Side-chain changes in a minibinder against YwzG

The target, the putative bacterial DNA-binding protein YwzG: MKIENTKAQMRKGILEYCILSVIEKGDAYASDIIEALKRNKMLVVEGTLYPLLTRLKNADLLTYRWEESSSGPPRKYYALTEKGEGFKEELATTWKELYIAVNSITKTTEL

The starting design, a 63-residue minibinder: DEYQDTYDEAKETAEGYVKSKMPKYRRLGKRLKALVERYENGERTEEVVKEMKEILDEIYPDQ

Here is the predicted structure of the unmutated complex.
Amino acid sequence: MKIENTKAQMRKGILEYCILSVIEKGDAYASDIIEALKRNKMLVVEGTLYPLLTRLKNADLLTYRWEESSSGPPRKYYALTEKGEGFKEELATTWKELYIAVNSITKTTEL
Amino acid sequence: DEYQDTYDEAKETAEGYVKSKMPKYRRLGKRLKALVERYENGERTEEVVKEMKEILDEIYPDQ
């Protein structure tokens, strides 16, 4: 069993929840999402982020528009859909329940 | 699958890049669009997908 595969599976749903939450706080470029995640010690490289954003868009959880630039490449500017807002709220509830349950099961405190 | 993920990204990228006012990015978008159209017309080969990936790697350096 490869530990890196296990770590990736553990992070997948949580990372999506984090991304949706960042976008909900304000429409964002991918660079804004990366910076918000990095500021909170959740480092994600572009090669990991772009496939996740595409998958979320294909699931109708977010949408984007292209922003033209006179000095650089065009960039996608992301926003949540109404479905994405609802999905994020469900993930928030699930995360709270999971966090409590996991801590109860795995705590090692004896006293 | 992997082919579908590459195609989806190429299609989205071509959508924006073909409208760029900068010739460099517009040319990349047109190259991607041509590959996307070949894929949509049934040419769903490893060669087409590889060319899409090469252009996407130029646009989005994986770093």

Every structure and outcome described here was predicted by computation, and none was measured.

1. The first change, G16F, was a predicted regression from the reference, meaning the best design so far, here the starting one. In the binder's first helix, G16 had only grazed target W66, E68 and P74. The phenylalanine variant could not be placed reliably, so crowding by the ring remained only a possible explanation. Glycine was kept.

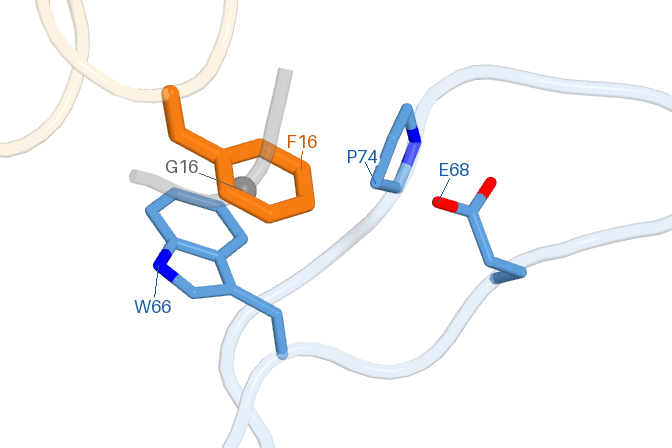
G16F beside target W66, E68 and P74, with the old residue in gray, the new one in orange and target residues in blue. These views use one predicted model apiece and draw its polar contacts as dashes; the text counts only contacts that most of the models share.

2. Once E9S was introduced, the predicted interaction with the target persisted about unaltered. E9, also in the first helix, had made only glancing contact with target Y50, and the shorter serine found no lasting partner. The glutamate probably contributed little in this design, and the reference stood.

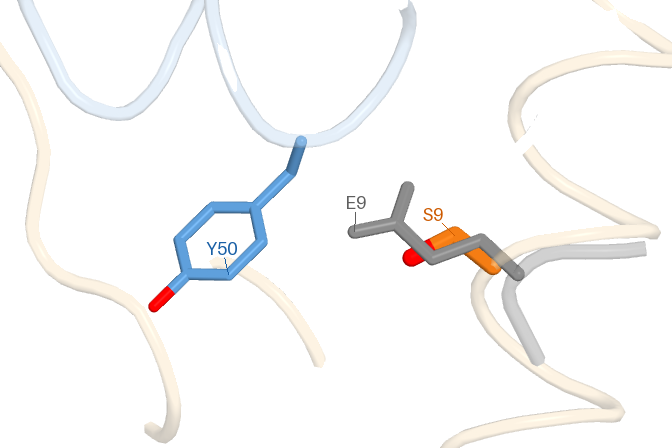
E9S, shown with target Y50.

3. With E9Q, predicted binding came out stronger than for the reference. Glutamine, about as long as glutamate but neutral, settled against target Y50. Binder E12 gained a hydrogen bond and packing with target T54, while binder D62 lost its hydrogen bond to the backbone of target G47. Closer seating of the first helix may have outweighed that loss, and E9Q was carried forward.

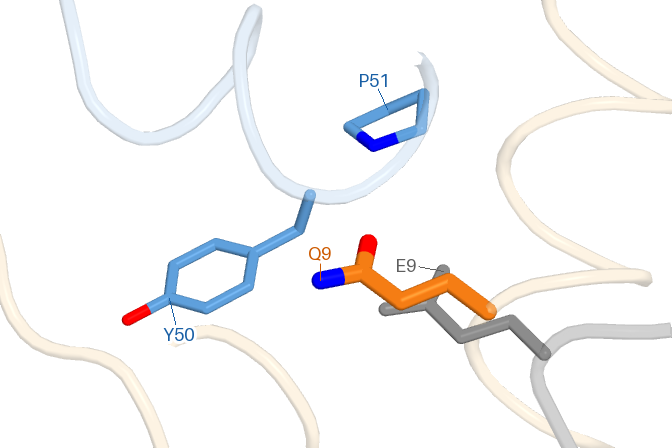
E9Q, shown with target Y50 and P51.

4. In the presence of T13N, modeled binding appeared enhanced. T13, in the first helix, had brushed target W66, and asparagine brushed both W66 and K76. One helical turn away, binder Q9 gave up target Y50 and gained T54. Since the direct contacts stayed faint, the benefit may have come from how the helix sat. T13N joined the reference.

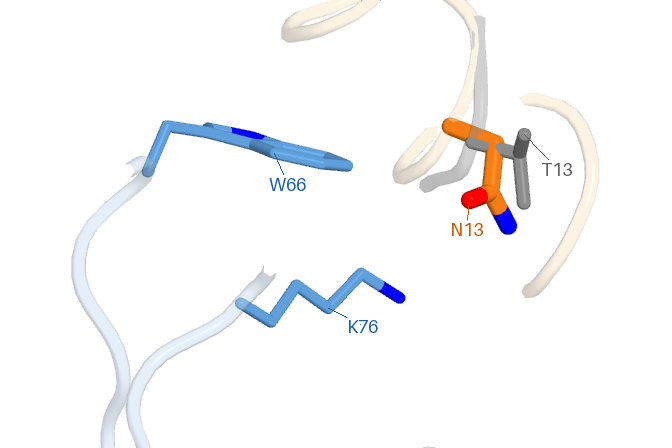
T13N near target W66 and K76.

5. The modeled complex suggested that D5Y greatly loosened binding relative to the reference. D5, early in the first helix, had formed a salt bridge with target R55. Tyrosine lay against target P51 and T54 instead, while binder Q9 lost those same partners and binder M22 left target S71. The ring apparently sacrificed a charge pair and displaced a neighbor, so aspartate stayed.

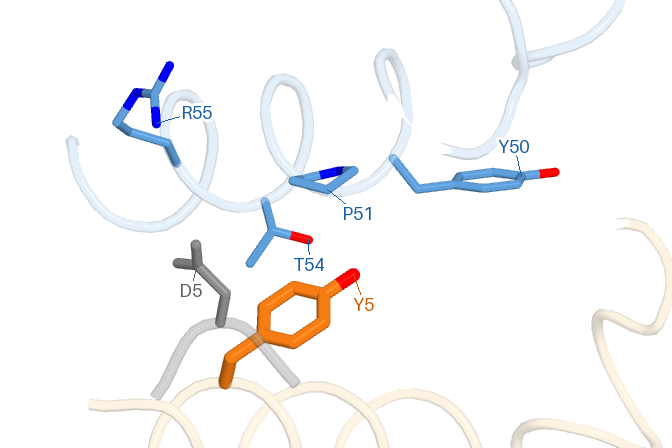
D5Y among target Y50, P51, T54 and R55.

6. With the reference as the baseline, Q9E kept predicted affinity about level. Glutamate rested on target P51 and T54 just as glutamine had. This reversed the change of step 3 without an evident cost, suggesting that the neutral amide mattered less once binder N13 was present. Q9 was retained.

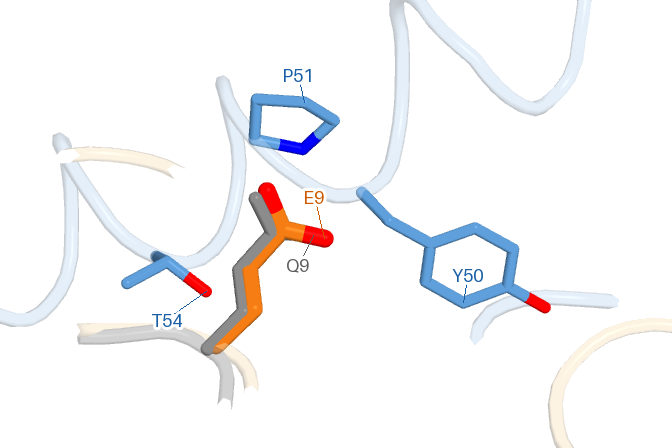
Q9E beside target Y50, P51 and T54.

7. Y60L, in the binder's third helix, brought no clear predicted difference from the reference. Leucine preserved tyrosine's packing against target Y50 and added a backbone hydrogen bond with it. Binder D5 and Q9 also picked up target P51 and Y50, respectively. An aliphatic side chain seemed adequate here, but the added contacts gave no advantage and the change was not adopted.

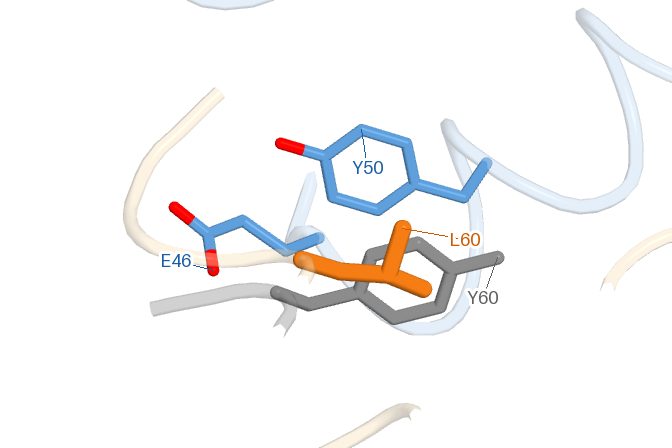
Y60L, shown with target E46 and Y50.

8. Once Q9Y was introduced, the computed interaction weakened sharply. The tyrosine leaned on target Y50, abandoning the P51 and T54 contacts of glutamine, and new packing between binder E12 and target K76 did not compensate. A bulky, rigid ring probably fitted this site less well than a slender, flexible chain. The reference kept Q9.

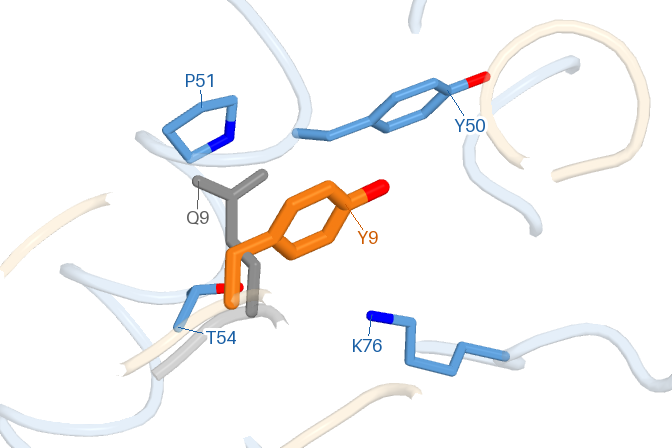
Q9Y among target Y50, P51, T54 and K76.

9. With E12W, predicted binding came out about equal to the reference. From the first helix, E12 had formed salt bridges with target K57 and K76, hydrogen-bonded to T54, and lain against T54, K57 and Y64. Tryptophan lost those polar bonds but extended the packing to target L53, K76 and Y78. Binder N13 also gained a hydrogen bond to target K76, and binder E15 and Q63 settled against target Y64 and Y50, respectively. Broader contact apparently offset the lost charge pairing, and E12 stayed.

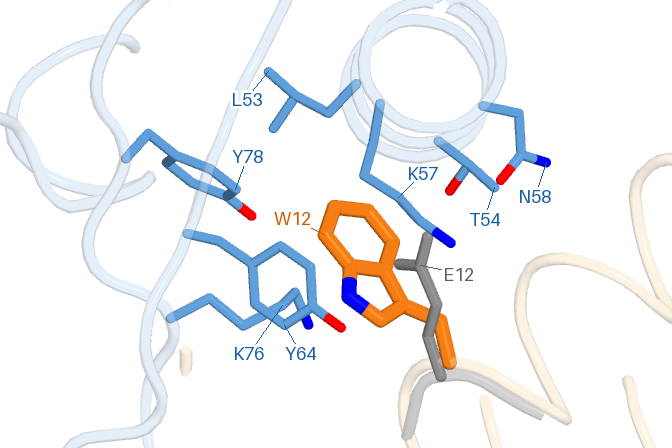
E12W among target L53, T54, K57, N58, Y64, K76 and Y78.

10. In the presence of Q63L, modeled binding appeared unaffected. Q63, the binder's terminal loop residue, had skimmed target S31, Y50, P73, P74 and R75, whereas leucine rested against Y50. Trading diffuse contact for local hydrophobic packing seemed an even exchange, so the reference was unchanged.

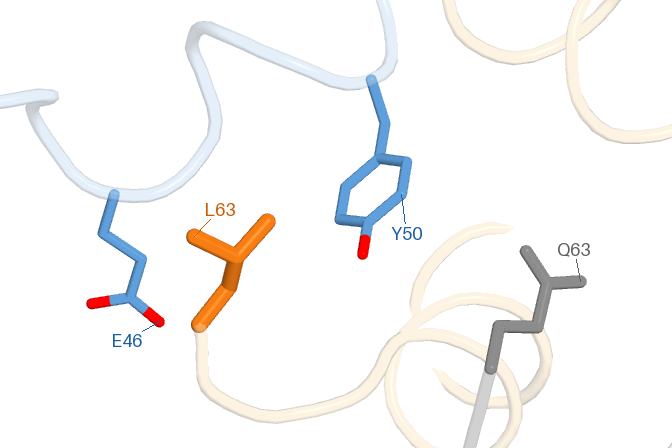
Q63L near target E46 and Y50, with the old binder laid onto the new pose.

11. The modeled complex suggested that E12D loosened binding compared with the reference. Aspartate kept the salt bridge to target K57 but lost the one to K76, the hydrogen bond to T54 and glutamate's packing. The charge was the same and the chain one methylene shorter, which pointed to insufficient reach. E12 was kept.

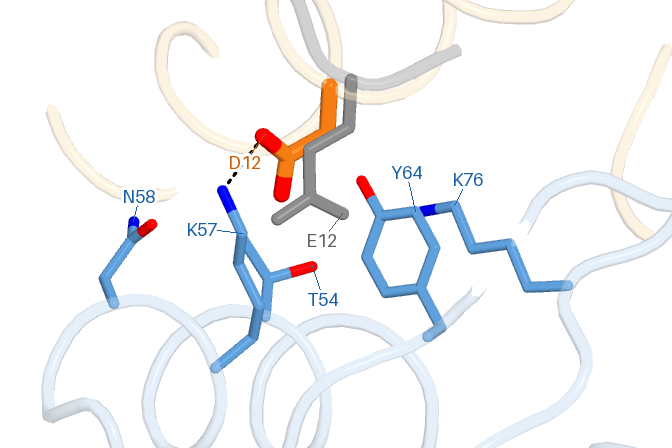
E12D among target T54, K57, N58, Y64 and K76.

12. With the reference as the baseline, P61K raised predicted affinity. P61, in the third helix, had only grazed target E46, and lysine formed no persistent contact, even with that acidic residue. The gain in contacts came at binder Q63, which now lay against target Y50 and hydrogen-bonded to the backbone of P74. Removing proline's backbone constraint may have let the binder's tail settle. P61K was carried forward.

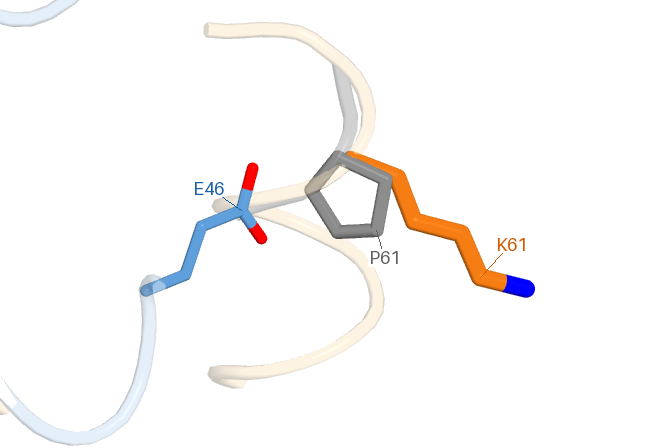
P61K, shown with target E46.

13. G16I was a large predicted regression from the reference. Isoleucine pressed against target W66 and P74, which glycine had scarcely reached. Binder Q9 gained target Y50, and binder E12 and Y17 gained hydrogen bonds to target Y64 and the P74 backbone, respectively. However, E12 lost its hydrogen bond to target T54 and its packing with T54 and K57. The branched side chain plausibly levered the helix out of position, and glycine remained.

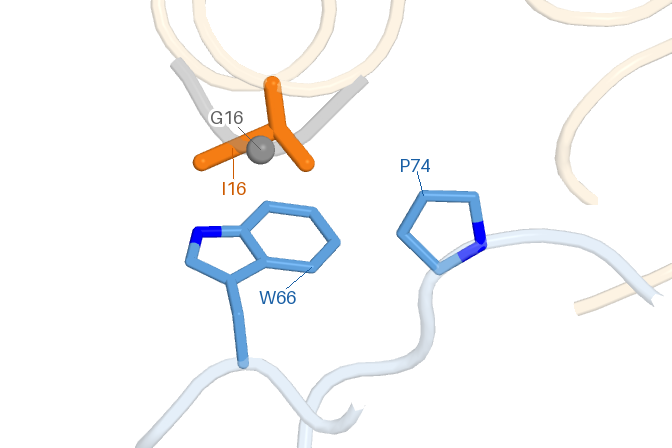
G16I beside target W66 and P74.

14. Once Q9I was introduced, the predicted interaction weakened. Isoleucine kept target P51 but exchanged T54 for Y50. Binder Y60 gained contact with target E46, while binder Q63 lost its hold on both Y50 and the P74 backbone. Branching close to the backbone may have shifted the fit enough to disturb the tail. The change was dropped.

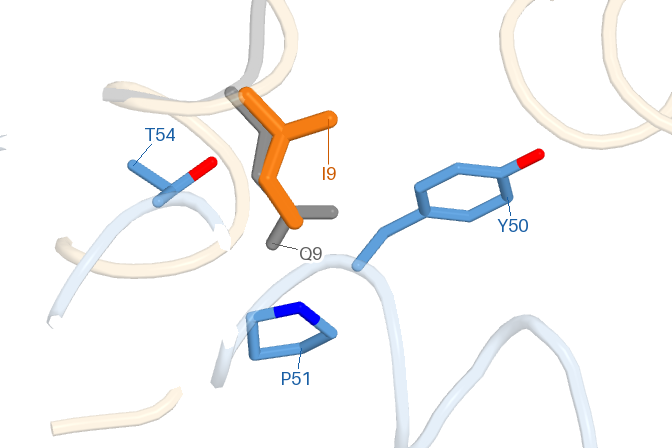
Q9I beside target Y50, P51 and T54.

15. With Y60L, now made alongside binder K61, predicted binding came out weaker than for the reference. Leucine still met target Y50, and binder D5, D8 and Q9 gained packing with target P51, T54 and Y50, respectively. Yet binder Q63 lost the contacts it had acquired in step 12. This could explain why a change that was neutral in step 7 now carried a cost. Y60 stayed.

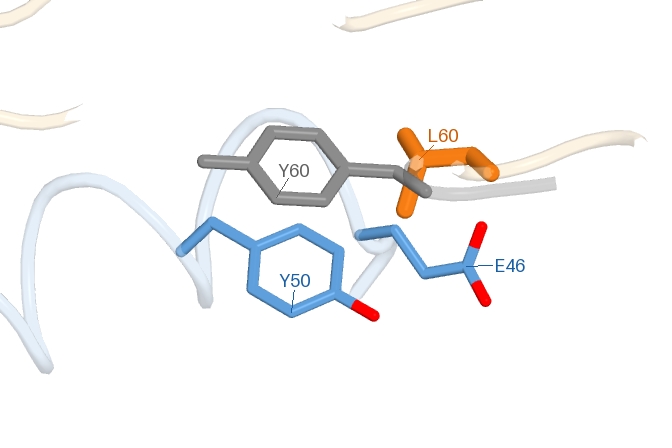
Y60L near target E46 and Y50.

16. In the presence of N13T, modeled binding appeared diminished. Threonine still brushed target W66 but no longer K76. Binder Q9 moved from target T54 to Y50, binder Q63 lost its packing on Y50, and binder Y60 gained target E46. The reversal mirrored step 4 and supported an indirect role for N13, which was retained.

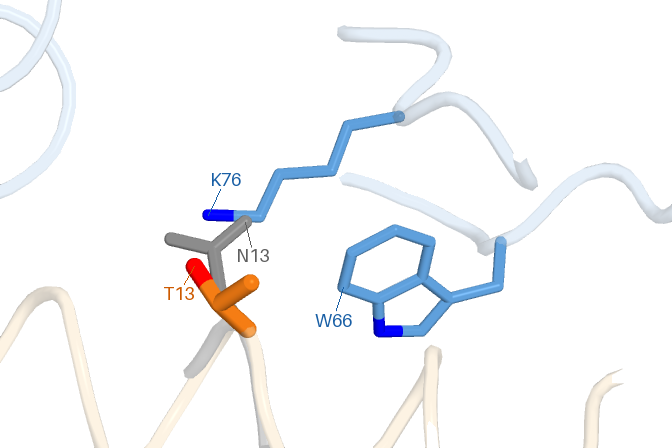
N13T, shown with target W66 and K76.

The best design overall was the reference established in step 12, E9Q+T13N+P61K. It was predicted to bind far better than the starting design, and its interface was modeled with confidence.

The final design: DEYQDTYDQAKENAEGYVKSKMPKYRRLGKRLKALVERYENGERTEEVVKEMKEILDEIYKDQ

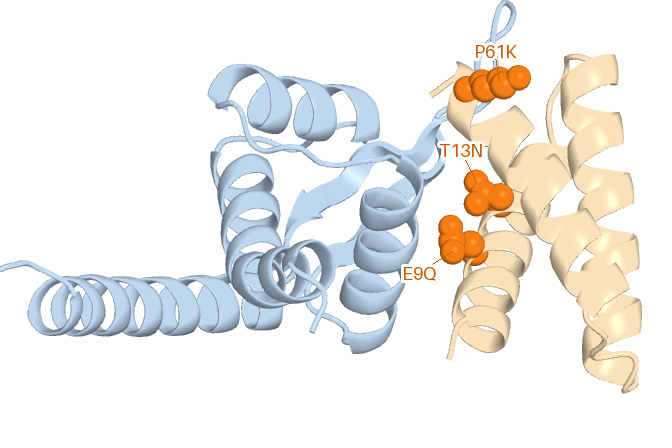
The whole final complex, with the target in pale blue, the binder in pale orange and the side chains of E9Q+T13N+P61K as orange spheres.

Against this target, the predictions favored a polar face on the binder's first helix. Acidic D5 paired with target R55, D8 hydrogen-bonded to target N58, and E12 spanned target T54, K57, Y64 and K76. Position 12 seemed to need reach, since tryptophan matched glutamate and aspartate fell short. Position 9 did best with a long, unbranched polar chain against target P51 and T54, supported by asparagine at 13.

Elsewhere the modeled interface relied largely on packing, with binder Y17, S20, M22 and Y25 covering target W66 and the loop from S71 to P74, although these positions were never varied. At the tail, the predictions favored tyrosine at 60 against target Y50 and lysine over proline at 61, with Q63 reaching target Y50 and the P74 backbone. They disfavored bulk in place of binder G16, tyrosine at 5, tyrosine or isoleucine at 9, and changes that added local packing while unseating the tail.